Interviewer: The target is a START-like domain-containing protein from Bacteroidales: MERKQFQKEYPLKNVSRTALWRLISMPGGLTEWFCDKVTVDHDFYTFTWNGNQQTAKLITKHQDERIKFQWEEDEGTKHFFEMSIAKLELTGMVELIVKDVADTDDVDDSIVLWDSLIERLKRKLGLN

The starting design is a 74-residue minibinder: QKESEEEFMKRLERVAKNAVTNSKVMLFFRYVFAYFAENPDGISEEVKERAERLAERVLKELKEEKEKEEEEEQ

This is the structural model for those sequences.
Amino acid sequence: MERKQFQKEYPLKNVSRTALWRLISMPGGLTEWFCDKVTVDHDFYTFTWNGNQQTAKLITKHQDERIKFQWEEDEGTKHFFEMSIAKLELTGMVELIVKDVADTDDVDDSIVLWDSLIERLKRKLGLN
Amino acid sequence: QKESEEEFMKRLERVAKNAVTNSKVMLFFRYVFAYFAENPDGISEEVKERAERLAERVLKELKEEKEKEEEEEQ
């Protein structure tokens, strides 16, 4: 099945960069909004949803800035699962940038999934 | 925007219909996670039961697809 990388940008008002970083980069933070469980073995992160697992390799981790993984299904490609934090210059708002990968016919549904997950993330950050 | 139970079940059934690869199965379970996490006290028992039956079917179909691939390799 052909896989396609997509990107979504989520501007977040009144967000601590450090608080956001914890939620997107740490196993304890990710389990508050992204998945049920995260286990880490060296560079391999295994995410669990309802007892079903997907494993990614950590590629890059830059404190308070960017965490980049590659799903095992995408090994050998240029497709990555990445979350990064940017500061919007004009407003000073924090922006969360999400890149992920899906089968070409699942991209639209995957975007709906991400929109839903980010709403949960916003609630964990105290945003309504 | 928060999906209604009807909208959620329609999407979940659509995703389940094509879930014969690991990535599509994972999309199914990520959807279940996202919806249940947002509605812990508001999900009807009917929707929970339907989602569980779909999950069992999705996993069974994935297993059958993997077995078919193994037979073709022999």
């Amino acid at each position: 099945m052909e896989r396609k990388q997509f990107q979504k940008e989520y501007p977040l008002k009144n967000v601590s960069r450090t608080a956001l970083w914890r939620l997107i980069s740490m196993p304890g933070g990710l389990t508050e909004w992204f998945c049920d469980k995260v286990t880490v073995d060296h560079d391999f992160y295994t995410f669990t949803w309802n007892g079903n697992q997907q494993t990614a390799k950590l590629i890059t981790k830059h404190q308070d800035e960017r965490i980049k993984f590659q799903w095992e299904e995408d090994e050998g490609t240029k497709h990555f699962f990445e979350m990064s934090i940017a500061k919007l210059e004009l407003t000073g708002m924090v922006e969360l940038i999400v890149k992920d990968v899906a089968d070409t016919d699942d991209v639209d549904d995957s975007i709906v999934l991400w929109d839903s997950l980010i709403e949960r993330l916003k609630r964990k950050l105290g945003l309504n | 925007q928060k999906e209604s139970e009807e909208e959620f079940m329609k999407r979940l059934e659509r995703v389940a219909k094509n879930a014969v690869t690991n990535s599509k199965v994972m999309l199914f379970f990520r959807y279940v996670f996202a919806y249940f996490a947002e509605n812990p006290d508001g999900i009807s028992e009917e929707v929970k039961e339907r989602a569980e039956r779909l999950a069992e079917r999705v996993l069974k179909e994935l297993k059958e697809e993997k077995e078919k691939e193994e037979e073709e390799e022999q």

Where do they meet?

Designer: The binder's second helix lies across a hydrophobic patch formed by the target's Trp33, Phe34, Trp49, Leu113 and Leu117. Its first helix and the start of the second face an acidic stretch, including target Asp103, Asp105, Asp106 and Asp109. All structures and outcomes here come from computed predictions, not measurements.

Interviewer: Binder Arg14 forms a salt bridge with target Asp109, while binder Arg30 pairs with target Asp100 and rests against Trp49 and Leu113. Is R14G+R30E harmful or helpful to the complex?

Designer: It is predicted to be very harmful. Gly14 makes no steady contact, and Glu30 keeps the packing but loses the salt bridge. Removing positive charge near an acidic surface is a plausible cause, though the two effects can't be separated.

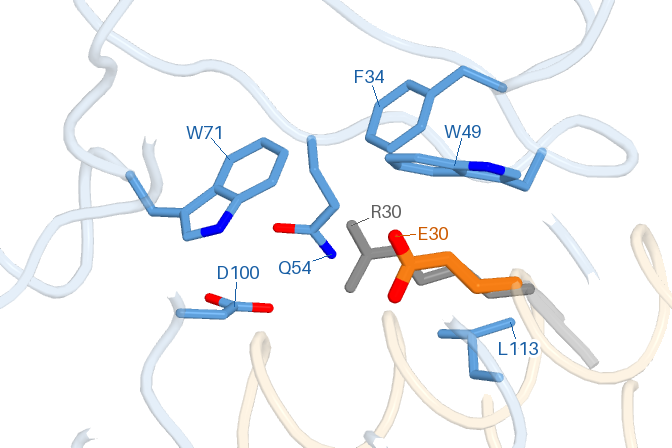
R30E near target Trp49, Asp100 and Leu113, with the old side chain gray, the new one orange and target residues blue. The close-ups each come from a single predicted structure, whose polar contacts are dashed; a bond that most other predictions lack is treated as absent in the text.

Interviewer: Binder Glu3, in a loop, grazes target Val112. Does E3H enhance binding?

Designer: No, predicted binding is essentially unaltered. His3 finds no lasting partner, suggesting a peripheral position. Only an improvement replaces the parent sequence, so we still have the starting design.

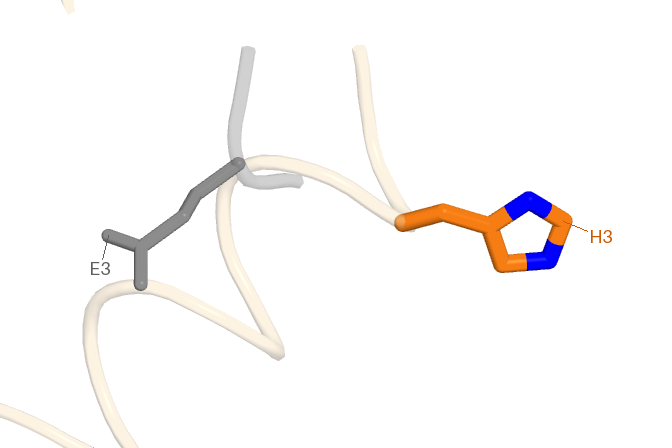
E3H, with the old binder laid onto the new pose and no target residue close enough to draw.

Interviewer: Binder Val15, on the first helix, brushes target Asp109, and binder Lys24, on the second, pairs with target Asp103, Asp105 and Asp106. Does V15R+K24G disrupt association?

Designer: No, modelled association is about the same. Gly24 gives up its salt bridges, while Arg15 forms new ones with target Asp106 and Asp109. The gain may offset the loss.

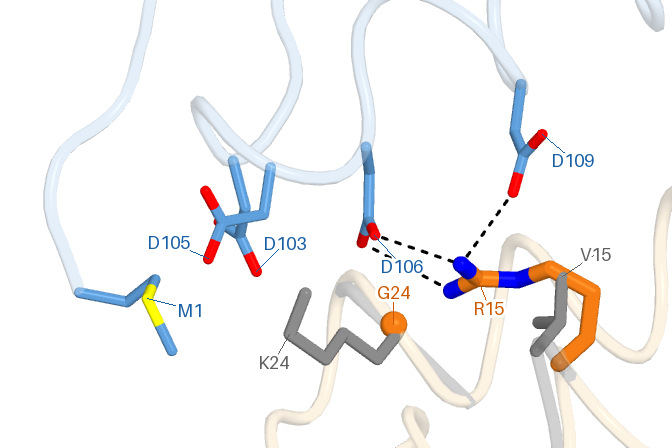
V15R+K24G beside target Asp103, Asp105, Asp106 and Asp109.

Interviewer: Would R30Y alone, replacing the arginine beside target Trp49, Asp100 and Leu113, hurt the binder's grip?

Designer: Yes, it is expected to weaken binding greatly. The binder can't be placed reliably, so there are no new contacts to interpret. Tyrosine may be a poor substitute for arginine's flexible stem and charged tip.

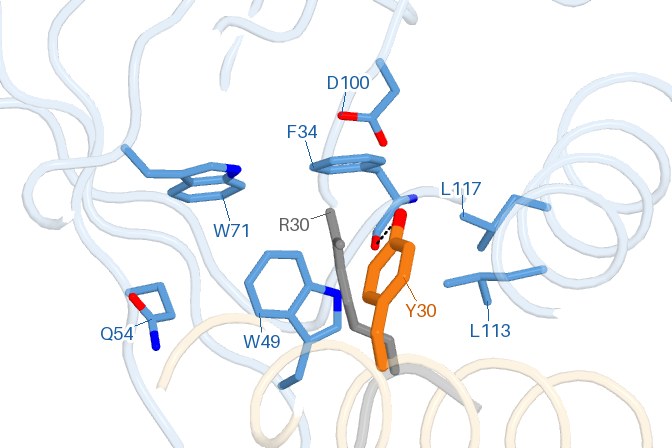
R30Y among target Phe34, Trp49, Asp100 and Leu113.

Interviewer: Next door, binder Tyr31 leans on target Leu113. Is Y31F harmful or helpful?

Designer: Helpful, by prediction, and this mutant becomes the parent sequence. Phe31 keeps that contact and adds target Asp109 and Val112. Without the hydroxyl, the ring probably settles more easily against this partly nonpolar helix face.

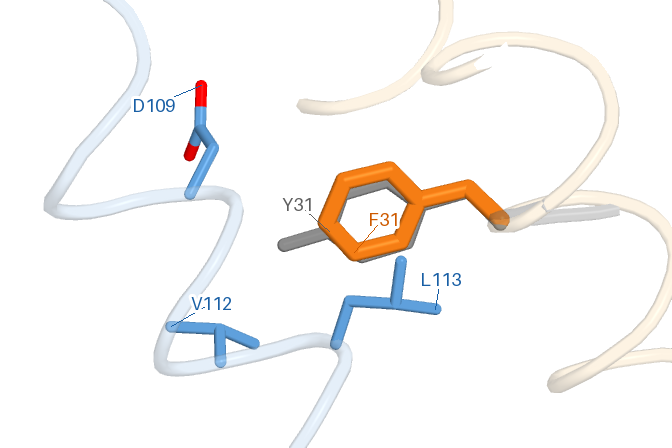
Y31F with target Asp109, Val112 and Leu113.

Interviewer: On the same binder helix, Phe29 touches target Asn52, and Phe33 nestles among target Trp33, Phe34, Cys35, Asp36, Trp49 and Leu117. Does F29H+F33N enhance binding?

Designer: No, it reduces predicted binding. His29 hydrogen-bonds to target Asn50 and Asn52, and Asn33 to target Asp36 and Asn50, but Asn33 retains packing only against Trp49. The polar bonds apparently don't repay the lost hydrophobic burial.

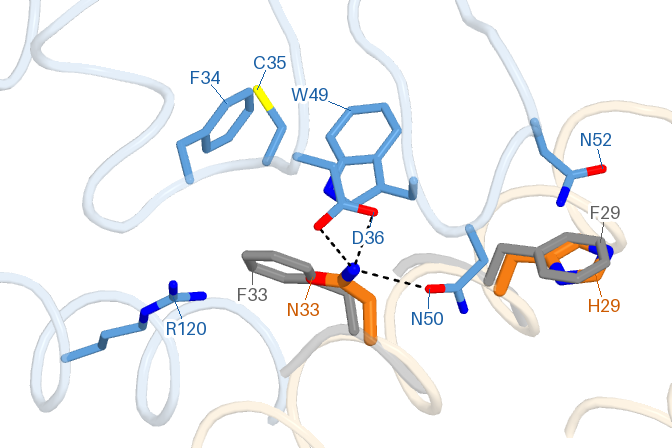
F29H+F33N near target Asp36, Trp49, Asn50 and Asn52.

Interviewer: Asn18, on the binder's first helix, has no steady target contact. Does N18R disrupt association?

Designer: No, computed association is essentially unaffected, so the parent sequence stays. Arg18 forms salt bridges with target Asp105, Asp106 and Asp109 and bonds to the Asp105 backbone. These contacts bring no clear gain, perhaps because exposed charges are already well satisfied by water.

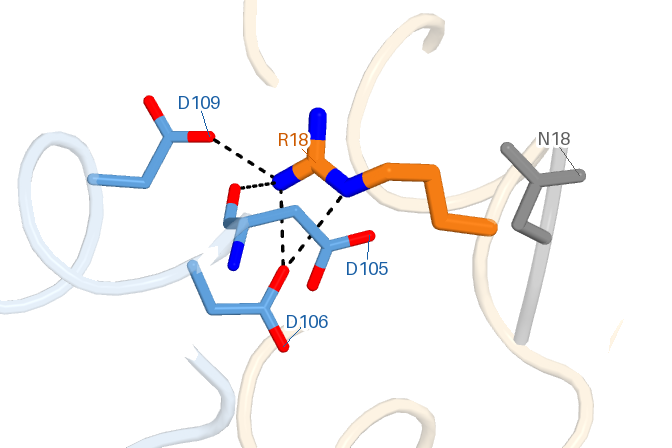
N18R with target Asp105, Asp106 and Asp109.

Interviewer: In the parent sequence, Arg14 pairs with target Asp109, Arg30 lies against target Trp49 and Leu113, and Glu38 pairs with target Arg123. Would R14K+R30W+E38R hurt the grip?

Designer: Yes, binding is predicted to weaken. Lys14 keeps its salt bridge, Trp30 adds target Phe34, Trp114 and Leu117, and Arg38 trades its salt bridge for a hydrogen bond to target Ser116. The charge changes at 30 and 38 may outweigh the extra packing.

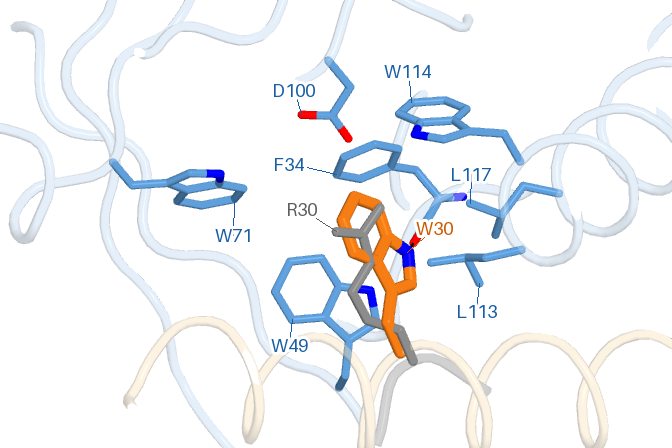
R30W among target Phe34, Trp49, Leu113, Trp114 and Leu117.

Interviewer: Binder Phe29 meets target Asn52, while binder Arg30 and Phe33 cover the hydrophobic patch. Is F29H+R30N+F33L harmful or helpful?

Designer: Very harmful in the prediction, which yields no trustworthy arrangement of the complex. Shrinking these central side chains together probably leaves too little to anchor the helix.

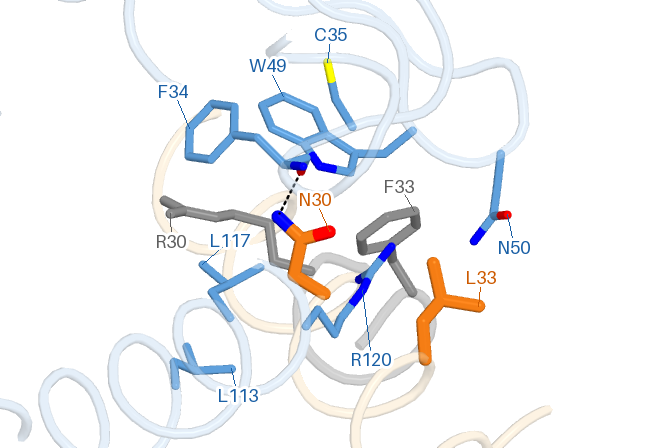
R30N+F33L near target Phe34, Trp49, Leu113 and Leu117.

Interviewer: Binder Lys24 pairs with the acidic stretch, Arg30 sits on the patch, and Glu38 pairs with target Arg123. Does K24P+R30M+E38Y enhance binding?

Designer: No, predicted binding falls sharply, and the binder's position becomes uncertain. Proline could distort the second helix, and all three charges disappear, so no single substitution can be blamed.

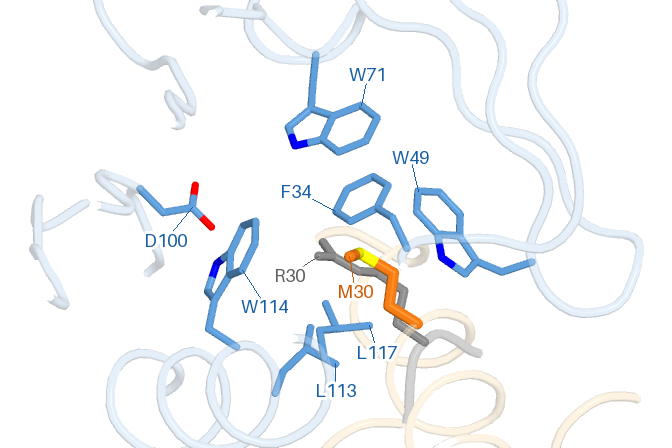
R30M among target Phe34, Trp49, Asp100 and Leu113.

Interviewer: Does K24Y+M26L disrupt association? It replaces that same lysine by the target's aspartates, plus binder Met26, which lies along target Trp49, Asn52, Gln53 and Gln54.

Designer: Yes, modelled association is severely disrupted, with no dependable placement. Lys24 is lost harmlessly in V15R+K24G, but nothing here replaces its charge. Tyrosine's bulk or leucine's shape could also contribute.

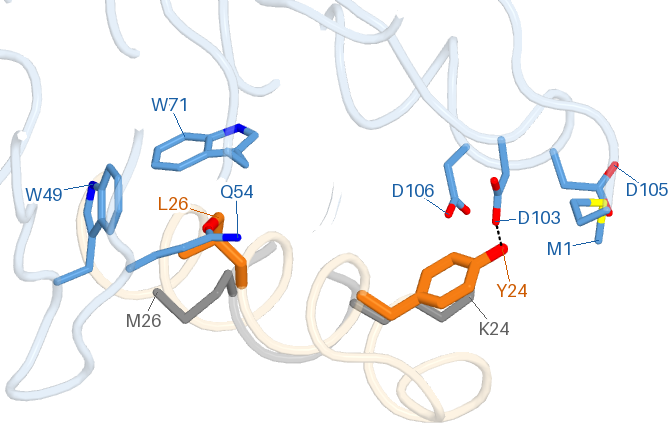
K24Y+M26L near target Trp49, Gln54, Asp103, Asp105 and Asp106.

Interviewer: Binder Leu27 touches target Asp106, Phe33 fills the patch, and Leu59, on the third helix, skims target Asn52. Would L27V+F33Q+L59I hurt the grip?

Designer: Yes, a large loss is expected. Val27 hardly reaches its partner, and Ile59 has none. Gln33 hydrogen-bonds to target Asp36 but gives up most of the ring's packing. As with asparagine there, I suspect the missing aromatic ring, though neither mutant isolates it.

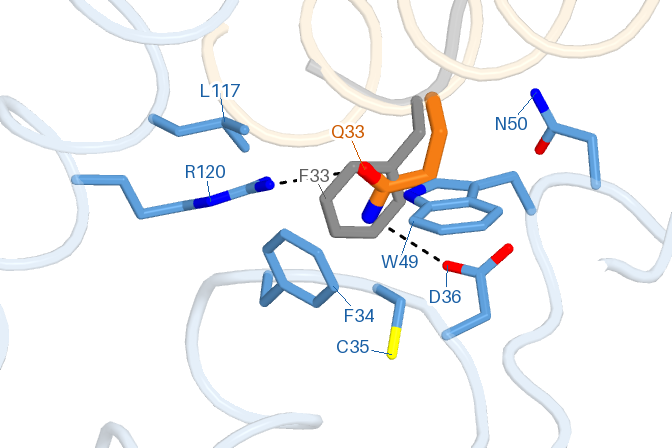
F33Q with target Phe34, Asp36, Trp49 and Leu117.

Interviewer: Binder Met26 rests on the target's strands around Trp49 and Gln54, and binder Glu38 pairs with target Arg123. Is M26I+E38M harmful or helpful?

Designer: Neither; it is predicted to be roughly neutral. Ile26 keeps the same partners, and Met38 lies against target Glu119 and Arg123. That packing may stand in for the salt bridge.

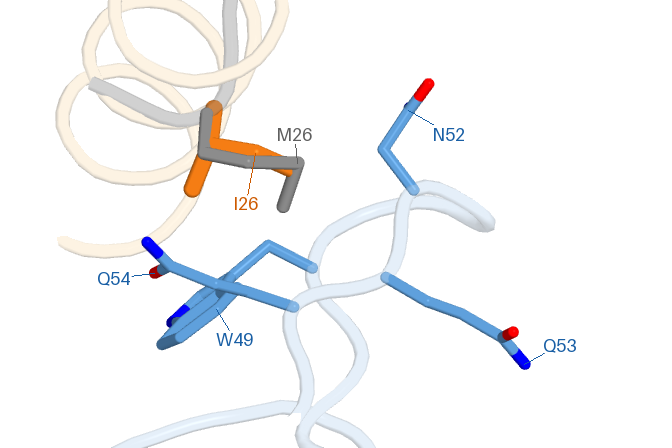
M26I with target Trp49, Asn52, Gln53 and Gln54.

Interviewer: Binder Arg11 pairs with target Asp109 and touches Val112. Binder Ala37 sits against target Arg120 and bonds to it through the backbone. Does R11M+A37G enhance binding?

Designer: No, it greatly reduces computed binding. Met11 keeps the packing without the salt bridge, and Gly37 scarcely meets its partner. Either the lost charge or glycine's tendency to loosen a helix could be responsible.

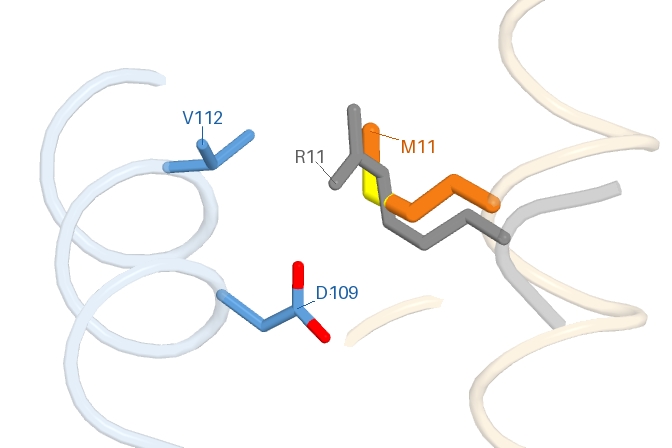
R11M with target Asp109 and Val112.

Interviewer: Binder Asn18 has no steady partner, Ser23 hydrogen-bonds to target Arg3 and Glu73, and binder Phe33 occupies the patch. Does N18R+S23N+F33Y disrupt association?

Designer: No, association is predicted to improve, and all three join Y31F in the parent sequence. Arg18 again engages the acidic stretch, and Asn23 bonds to target Gln54 and touches Glu73. Tyr33 keeps the ring's packing while adding hydrogen bonds to the target's Trp33 backbone and Arg120. Adding polar contacts without sacrificing burial may be what helps, but no substitution earns individual credit.

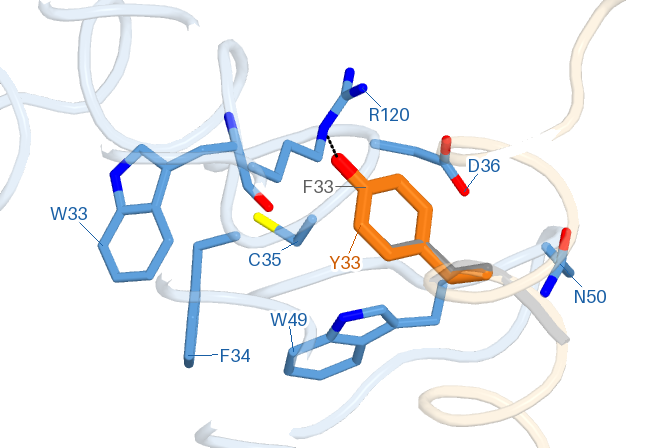
F33Y among target Trp33, Phe34, Cys35, Trp49 and Arg120.

Interviewer: Binder Glu3 still grazes target Val112, and binder Val15 now rests on target Asp109. Would E3M+V15I hurt the grip?

Designer: No, it is expected to improve it, and both are carried forward. Met3 and Ile15 keep the same partners, so their contacts don't explain the gain. Elsewhere, binder Arg11 adds a salt bridge to target Asp108 and binder Ala34 meets target Leu117, which may reflect a small shift in seating.

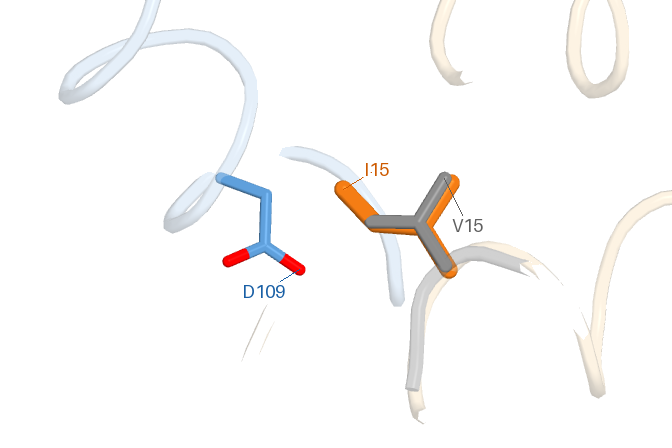
V15I beside target Asp109.

Interviewer: Binder Asn22 touches and hydrogen-bonds to target Glu73, while binder Tyr33 both packs and bonds in the patch. Is N22T+Y33F harmful or helpful?

Designer: Neither, according to the prediction. Thr22 bonds to target Glu73 through its backbone, and Phe33 keeps the packing without tyrosine's hydrogen bonds. The ring seems to matter more than the hydroxyl, although new bonds from binder Asn23 to target Glu73 could mask a loss.

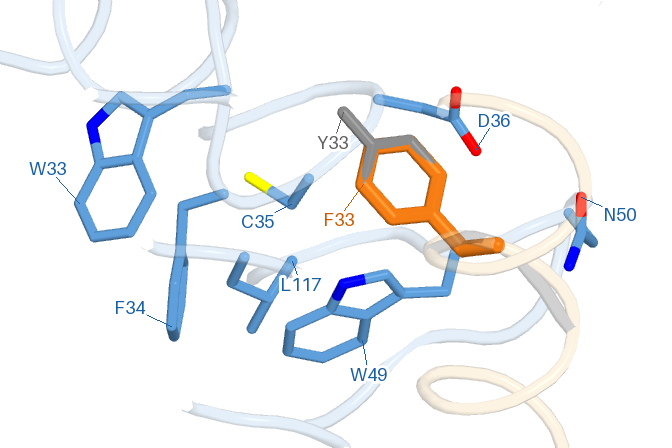
Y33F among target Trp33, Phe34, Cys35, Trp49 and Leu117.

Interviewer: Binder Arg14 still pairs with target Asp109. Does R14L enhance binding?

Designer: No, modelled binding is about the same. Leu14 makes no steady contact, and binder Arg11 loses its bridge to target Asp108. With binder Arg11 and Arg18 also serving target Asp109, Arg14 is probably redundant in this parent sequence.

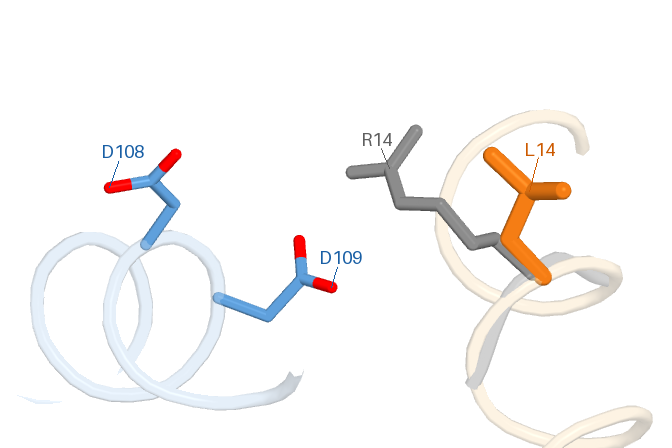
R14L near target Asp108 and Asp109.

Interviewer: Ala34, on the binder's second helix, touches target Leu117. Does A34M disrupt association?

Designer: No, predicted association holds steady. Met34 also reaches target Leu113 and Ser116, so there appears to be room for a longer side chain, but little reward.

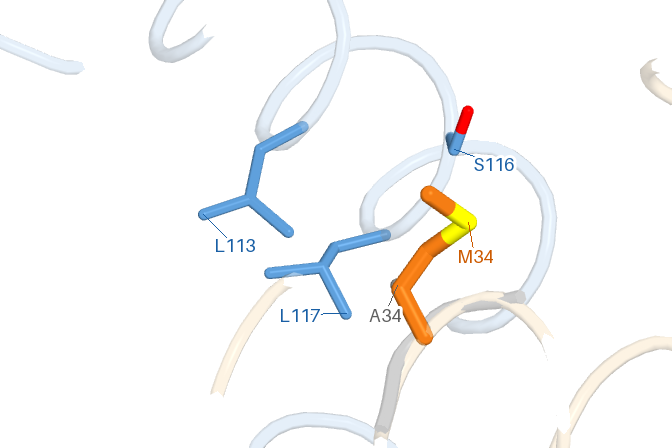
A34M with target Leu113, Ser116 and Leu117.

Interviewer: Which design comes out best overall?

Designer: The one carrying E3M+V15I+N18R+S23N+Y31F+F33Y. It is predicted to bind far better than the starting design, with a confidently modelled interface.

Its sequence is: QKMSEEEFMKRLERIAKRAVTNNKVMLFFRFVYAYFAENPDGISEEVKERAERLAERVLKELKEEKEKEEEEEQ

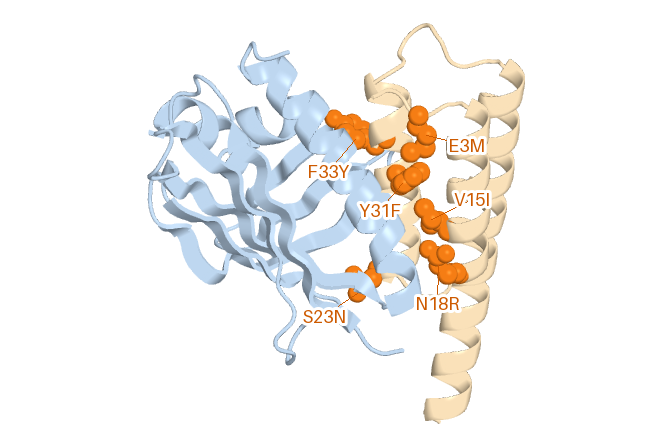
The whole final complex, with the target pale blue, the binder pale orange and side chains that differ from the start as orange spheres.

Interviewer: What does this target want from a binder?

Designer: The predictions favor a second helix anchored on the hydrophobic patch, with an aromatic ring at binder position 33, either phenylalanine or tyrosine, phenylalanine at 31 and arginine at 30. Every mutant replacing Arg30 fares worse, though only R30Y isolates that position. Methionine or isoleucine suits position 26.

Facing the acidic stretch, they favor positive side chains, supplied here by binder Arg11, Arg14, Arg18 and Lys24, although individual salt bridges can be dispensable. Methionine at 3 and isoleucine at 15 are favored as a pair.

They disfavor trading the central ring for a small polar side chain, stripping several charges at once and, more tentatively, putting proline at 24 or glycine at 37. Extra contacts alone don't ensure better predicted binding, and every improvement keeps both Arg30 and the aromatic ring at 33.